# Swapping side chains in a minibinder against bacterial dihydrofolate reductase

A glutamine on a helix of bacterial dihydrofolate reductase sat at the middle of this binding site, with a hydrophobic patch on one side and a loop on the other. The binder was a 69-residue miniprotein, and each variant was compared with the best design up to that point, the template. Both the structures and the changes in binding came from computation, with nothing measured at the bench.

Target sequence: MVVSLIEKLANGSSCRQKIIIAAIDKNNLIGAGDALPWHIPEEYQQFLDFIAGNTVIWGRITWTLFSKIPPSKNNLVLSYEQLYLPGAQVVTSIAEAFRIAETFSQDIFIAGGASVYRQTLHLVDKLYLSVIHGEYSGDVYFPVFDPADWIVETHTAFERYDFLIYKAKSSV

Starting binder: QLSEEEALARAREAYRALRRSGDYVPDPLTLELFRSGDPRKIQKFFRAMGVPGLSPEDAVRLARESLAE

Folding the sequences together gives this model.
């Protein structure tokens, strides 16, 4: 009895969450080349508030958009090139990023880009999605996901965007 | 309406094209998923990659083919 509870806690099922965080438009757009298609300071601040004090896994291009100020406690940047990135630890795979991130006690945020989202969607506990109002053009998209695989935990409407927290269904 | 074989053939070509584009490098985490043979998770993965319309069985088949390459 006691061993079974300890095993559940040791497996981290109740401690640390893996969270994709993204801003998307109505068509799942996330980027235009190496830039965001929009400028919404309120959403940017919300993003910074969520990741502060936590661990963030970044794709290399996405990191360059946010690296001017150390945005979080632990920053793991995916790059196959040997690079020096002030304020970050460079990792060569998502698997390595998670291995290192799981040594920390903080929640793990995955902040993109598209390839990182696509390869992590099947294993995250939650999606934090800002759905940006308006019409935009670009060429980088958030992965297609089936809403039936998710539970809407929170939906908050703001002037320039809606914020949704999706929780992954644990059914198998 | 495409047959299952035609749908799988299109999915195979789309995934191979994505791998060759340089915009996607399969992560060791993805290879571990493919080795697991978990049909629902592998199907979700291919849907997220823009390769929809695969049954869970065909998703596993495509994953196995990808590992053999």
């Amino acid at each position: 009895m006691v061993v079974s509870l300890i095993e559940k806690l040791a497996n981290g099922s109740s401690c640390r969450q893996k969270i994709i965080i993204a801003a998307i438009d109505k068509n799942n757009l996330i980027g235009a080349g190496d830039a965001l298609p929009w400028h919404i300071p309120e959403e940017y601040q919300q993003f910074l508030d969520f990741i502060a004090g936590n661990t963030v896994i970044w794709g290399r291009i996405t990191w360059t958009l946010f690296s001017k100020i150390p945005p979080s406690k632990n920053n793991l940047v995916l790059s196959y090139e040997q690079l020096y990135l002030p304020g970050a630890q460079v990792v060569t795979s998502i698997a390595e990023a998670f291995r290192i991130a799981e040594t920390f006690s903080q929640d793990i945020f995955i902040a993109g880009g598209a390839s990182v989202y696509r390869q992590t969607l099947h294993l995250v506990d939650k999606l934090y999605l800002s759905v940006i109002h308006g019409e935009y053009s670009g060429d980088v998209y958030f992965p297609v996901f089936d809403p039936a695989d998710w539970i809407v935990e929170t939906h908050t409407a703001f002037e320039r965007y809606d914020f949704l927290i999706y929780k992954a269904k644990s059914s198998v | 309406q495409l047959s299952e074989e035609e749908a799988l053939a299109r999915a195979r070509e789309a995934y191979r094209a994505l791998r060759r584009s340089g915009d996607y490098v399969p992560d060791p985490l993805t290879l571990e998923l493919f080795r697991s043979g978990d049909p629902r998770k592998i199907q979700k993965f291919f849907r997220a990659m823009g390769v929809p319309g695969l049954s869970p069985e065909d998703a596993v088949r495509l994953a196995r083919e990808s590992l053999a390459e």

That glutamine was the target's Q119. In the starting model it hydrogen-bonded to the binder's T30 and to the backbone of V25 and D27, while the binder's Y24 and F45 lay against it. The binder's second helix covered the hydrophobic patch around target I94 and F98, and its third helix reached across to the target loop carrying V144 and D146.

## L29D

L29D was predicted to be severely harmful. In the template, this leucine on the binder's second helix nestled against the target's I94, F98 and L123, whereas the variant could not be placed on the target with confidence. An aspartate there would have had to shed its water with no compensating charge among those side chains, which probably explained the result. The leucine stayed.

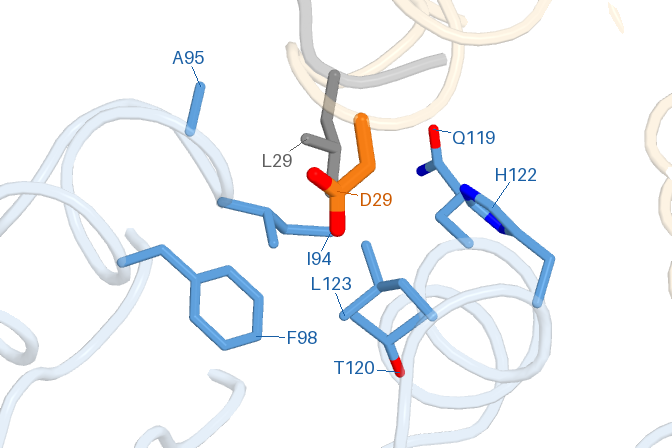
L29D overlaid on the template's pose near target I94, F98 and L123, with the old side chain in gray, the new one in orange and target residues in blue. In every panel, a dashed line is a polar contact in that particular model; the discussion ignores those that don't recur across predictions.

## V25L/T30L

The pair V25L/T30L was expected to give a far weaker binder. Both binder positions had hydrogen-bonded to target Q119, V25 through its backbone in a loop and T30 from the second helix, and no reliable complex emerged for the variant. Leucine keeps the backbone at 25 but has no hydroxyl to offer at 30, so I suspected T30L, although the pair could not separate the two. Neither swap was kept.

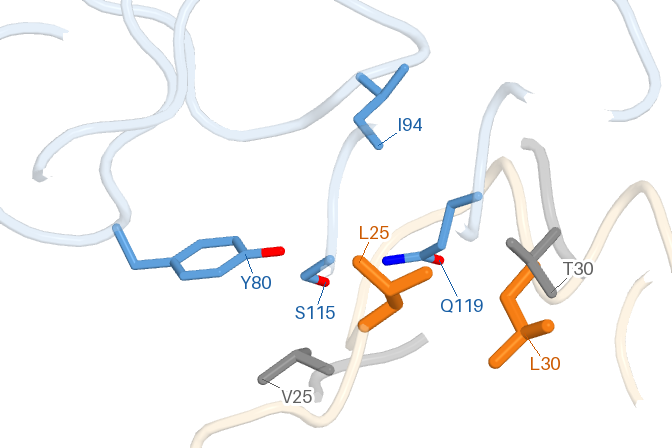
V25L/T30L superimposed on the template's pose, with target Y80, I94, S115 and Q119.

## R47M

With R47M, predicted affinity was essentially unchanged. On the binder's third helix, arginine had rested against target V144 and D146, and methionine lay against F145 and D146 instead. Binder L29 also picked up target A95, while V25 lost its backbone bond to Q119. The positive charge at 47 thus seemed dispensable despite the neighboring aspartate, but the template remained as it was.

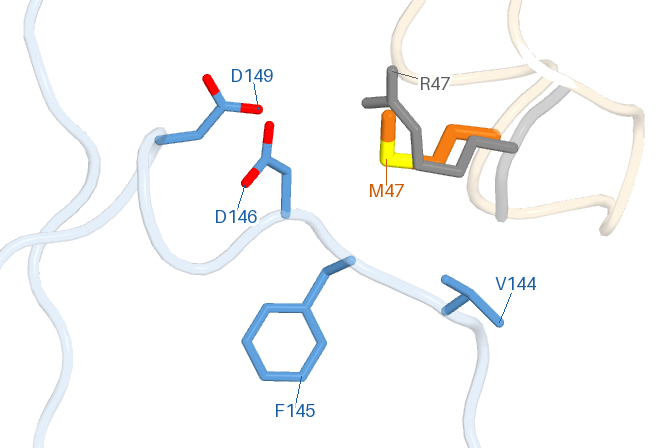
R47M beside target V144, F145, D146 and D149.

## V25W

V25W was predicted to diminish binding. The binder's backbone bond from this position to target Q119 disappeared, and the indole only grazed Y80 and Q119. That bond had also gone in R47M at no apparent cost, so its loss was an incomplete explanation. Perhaps the bulky ring strained the loop without finding a surface to cover. Valine was retained.

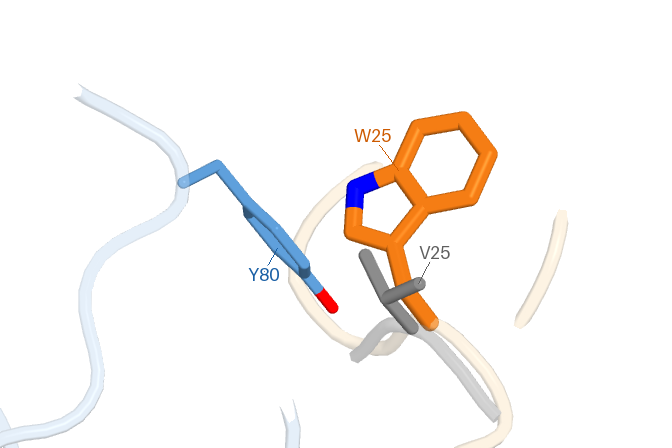
V25W near target Y80.

## F45D

Predicted affinity was far lower for F45D. The phenylalanine, on the binder's third helix, had leaned on target Q119, and with aspartate there the model found no convincing way to dock the binder. Trading a broad nonpolar ring for a small charged group plausibly removed packing at the center of the interface, and may have unsettled the binder's own fold. The swap was dropped.

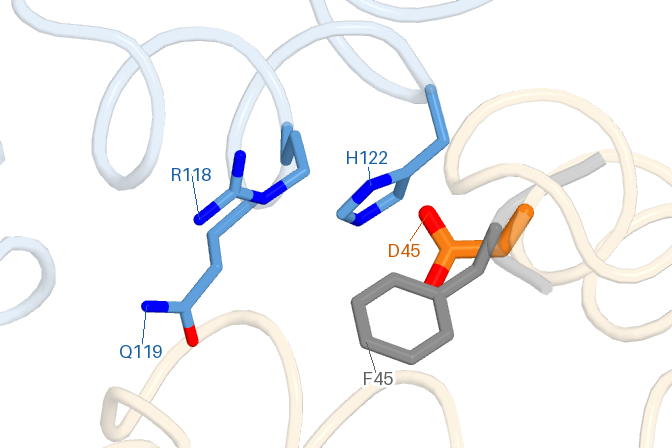
F45D overlaid on the template's pose, with target R118, Q119 and H122.

## K41S/R47L

Together, K41S/R47L were predicted to be helpful. Serine at binder position 41 only brushed target H122, as lysine had, while leucine at 47 met V144, F145 and D146, adding F145 to the arginine's partners. Elsewhere, binder A48 settled against target R118 and L121, L29 reached A95, and V25 gave up its bond to Q119.

A compact hydrophobic side chain seemed a good match for the nonpolar parts of that target loop, but neither swap was tested alone, so the credit belonged to the pair. This variant became the template.

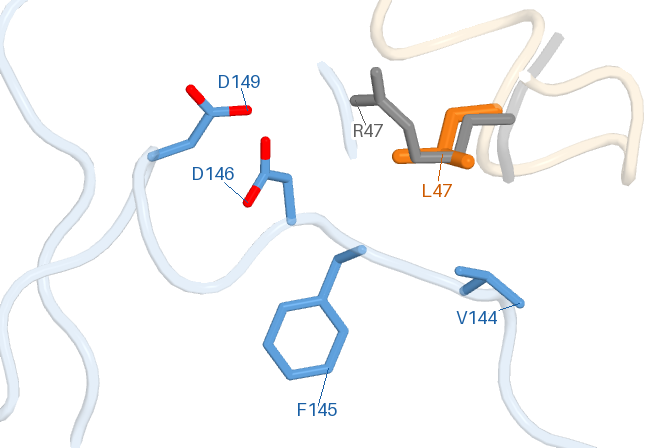
R47L, one of the swaps in this pair, with target V144, F145, D146 and D149.

## S41R

S41R was expected to make a stronger binder. Where serine had scarcely reached target H122, arginine stretched from the binder's third helix to lie against A10 and H122 and hydrogen-bond to the H122 backbone. Binder A48 lost touch with target L121. The original lysine had made little contact despite its charge, so the gain probably came from the reach and hydrogen-bonding geometry of the guanidinium group. R41 was carried forward.

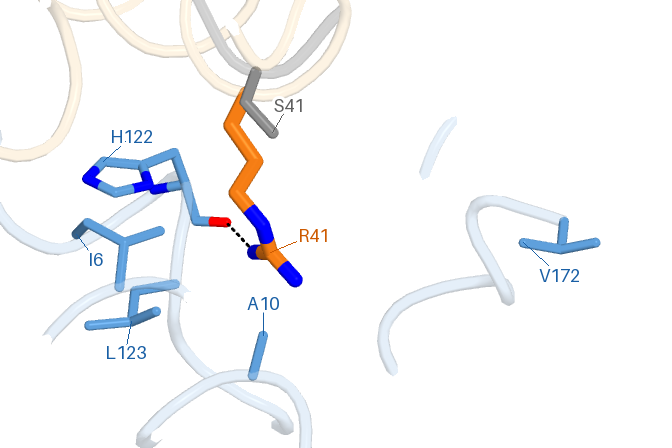
S41R among target I6, A10, H122, L123 and V172.

## T30V/R40E

For T30V/R40E, the prediction was a steep fall in affinity. In the template, binder T30 hydrogen-bonded to target Q119, and R40 on the third helix formed a salt bridge with target D149. The variant had no trustworthy bound arrangement. Valine keeps threonine's shape but lacks its hydroxyl, and glutamate would have faced D149 with a like charge. Either could have done the damage, and both were discarded.

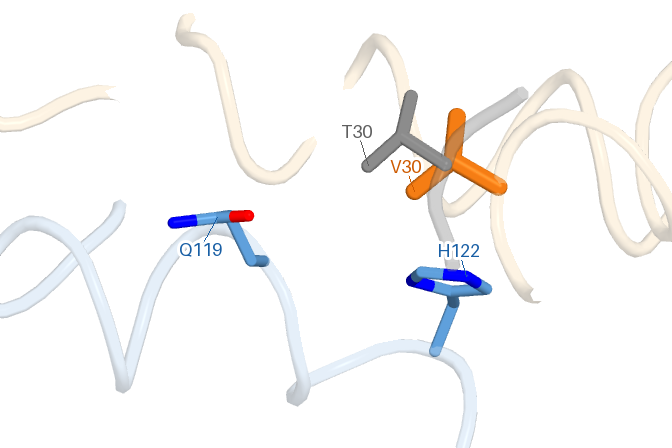
T30V, from this pair, superimposed on the template's pose beside target Q119 and H122.

## L33S

The swap L33S was predicted to be harmful. Leucine on the binder's second helix had fitted against target I6 and H122, and serine replaced that packing with a hydrogen bond to H122. The effects spread: binder L29 lost target L5 and I6, and D27 lost its backbone bond to Q119. Binder P28, F45 and A48 gained contact with target A95, H122 and L121, respectively. Apparently the new contacts could not make up for the lost hydrophobic cover, and L33 stayed.

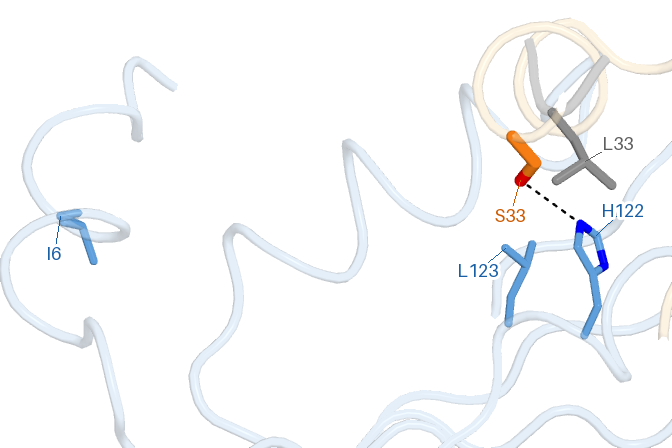
L33S with target I6, H122 and L123.

## F45Y

F45Y gave what was expected to be a weaker binder. Tyrosine still sat against target Q119, but binder Y24 no longer touched that glutamine and D27 lost its backbone bond to it. The added hydroxyl found no hydrogen-bonding partner on the target and may have disturbed the fit around Q119. Taken with F45D, this suggested a preference for a wholly nonpolar ring, and phenylalanine was kept.

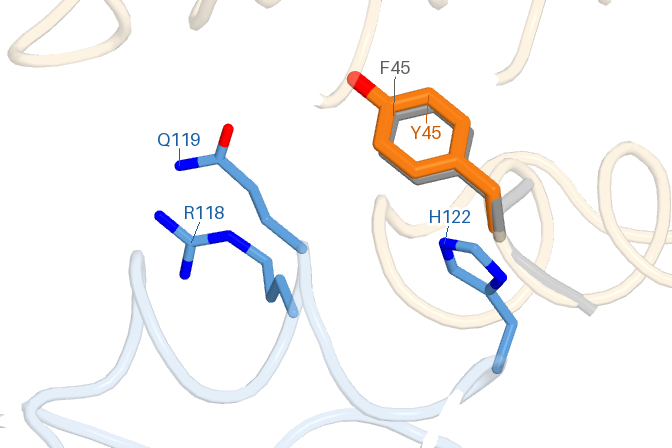
F45Y next to target R118, Q119 and H122.

## R40K/L47F

Predicted affinity was lower with R40K/L47F. Lysine at binder position 40 kept the charge but lost the salt bridge to target D149, making no consistent contact at all. Phenylalanine at 47 met the same V144, F145 and D146 as leucine had. Binder A48 came away from target R118, and V25 regained its bond to Q119. The missing salt bridge or the larger ring could each have been responsible, and the template kept R40 and L47.

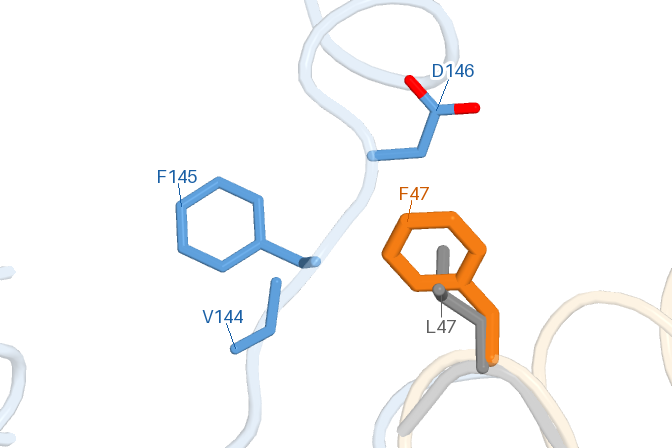
L47F, one half of this pair, against target V144, F145 and D146.

## T30Q

T30Q was predicted to diminish binding sharply. Glutamine can hydrogen-bond, yet at binder position 30 it lost threonine's bond to target Q119 and found no stable partner in its place. Binder Y24 and the D27 backbone let go of Q119 too. Polarity alone was evidently insufficient, and the site seemed to need a hydroxyl held close to the helix. That reading also fitted the earlier pairs containing T30L and T30V. Threonine remained.

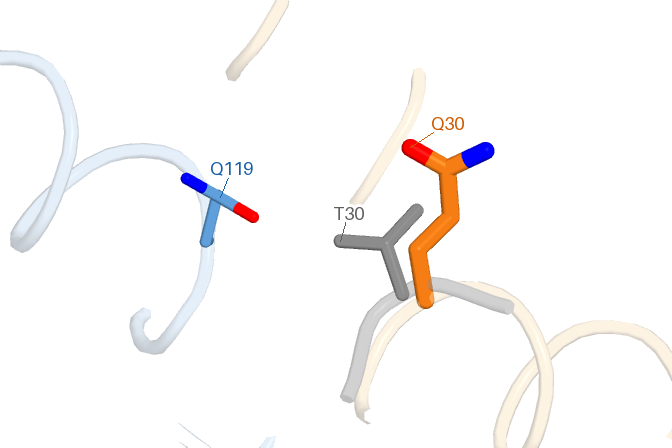
T30Q beside target Q119.

## V51M

V51M was predicted to boost binding. This position lay in the loop after the binder's third helix, and neither valine nor methionine made lasting contact with the target. Binder Y24 even lost its contact with Q119. The contacts did not explain the gain, though an effect on the binder's internal packing was conceivable. M51 entered the template.

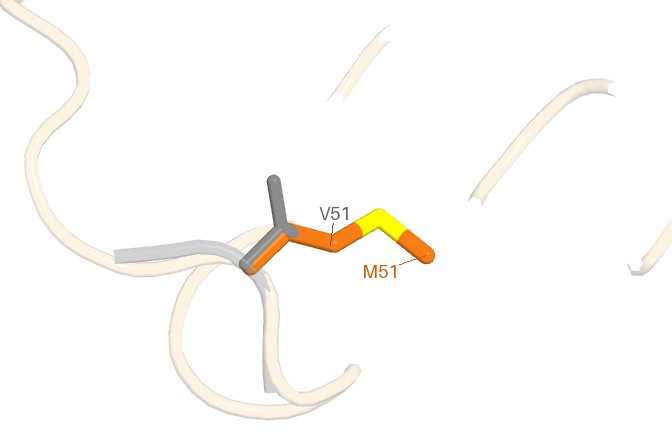
V51M, with no target residue close enough to be drawn.

## Y24H

Y24H was predicted to be harmless, though no real improvement. The tyrosine in this binder loop no longer engaged the target, and histidine restored a contact with Q119. Meanwhile, binder E32 lost a hydrogen bond to the backbone of target L5. The changes may have offset each other, or both may have been minor. The template kept Y24.

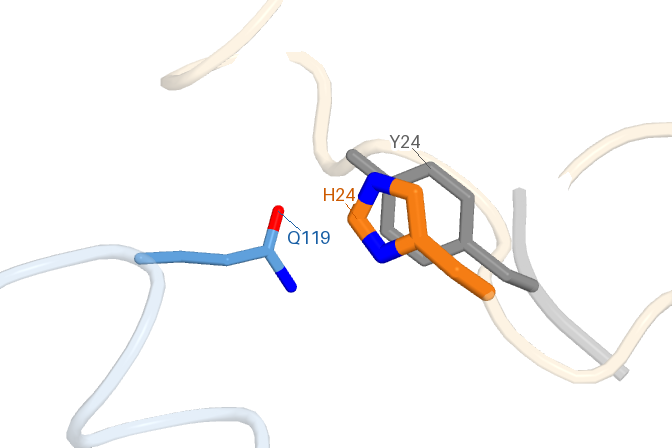
Y24H near target Q119.

## D58S

D58S left predicted affinity about where it was. Neither aspartate nor serine at this position on the binder's fourth helix held any contact with the target. Binder E32 lost a salt bridge to target R99 at no evident cost, hinting that this interaction contributed little. The swap was not adopted.

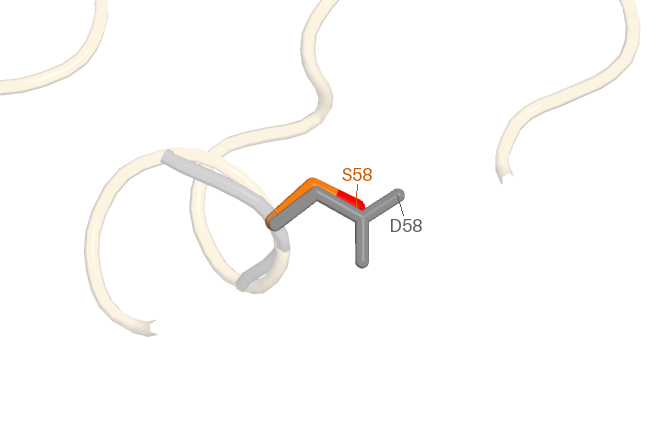
D58S, with no target residue near enough to appear.

## The resulting design

The best design was the V51M variant, which differed from the start by K41R/R47L/V51M. It was expected to be a far stronger binder than the starting sequence, and its interface was modelled with confidence.

Final binder: QLSEEEALARAREAYRALRRSGDYVPDPLTLELFRSGDPRRIQKFFLAMGMPGLSPEDAVRLARESLAE

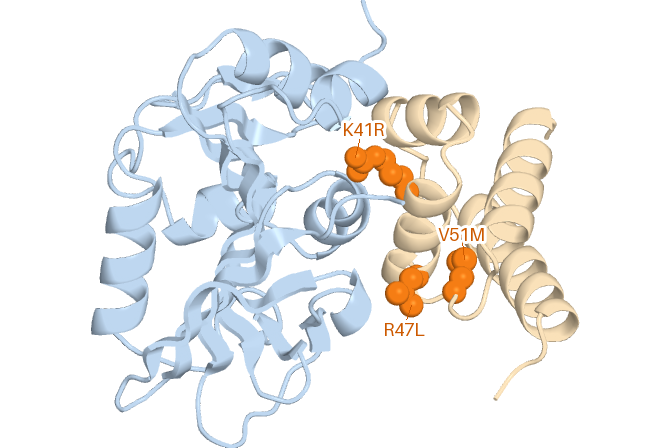
The whole final complex, with the target in pale blue, the binder in pale orange and the side chains at K41R/R47L/V51M as orange spheres.

## What this target wanted from a binder

The predictions favored a precise fit around target Q119, with threonine at binder position 30 to hydrogen-bond to it and phenylalanine at 45 to lie against it. Binder D27 also bonded to Q119 and to the backbone of target I94 and A95, but was never varied.

Around that center, the models preferred hydrophobic side chains, with binder L29 on the patch formed by target L5, I6, I94, A95 and F98, and L33 against I6 and H122. At the edges, they favored arginine at 41, reaching the target's H122 backbone, and accommodated leucine at 47 on the V144 to D146 loop. Binder M51 was preferred for reasons the contacts did not reveal. Keeping R40 looked prudent, although it was only changed in pairs and its salt bridge to target D149 was not among the final model's contacts.

The predictions argued against acidic side chains at binder positions 29 and 45, serine at 33, an added hydroxyl at 45, a bulky ring at 25, and any of the replacements tried for T30.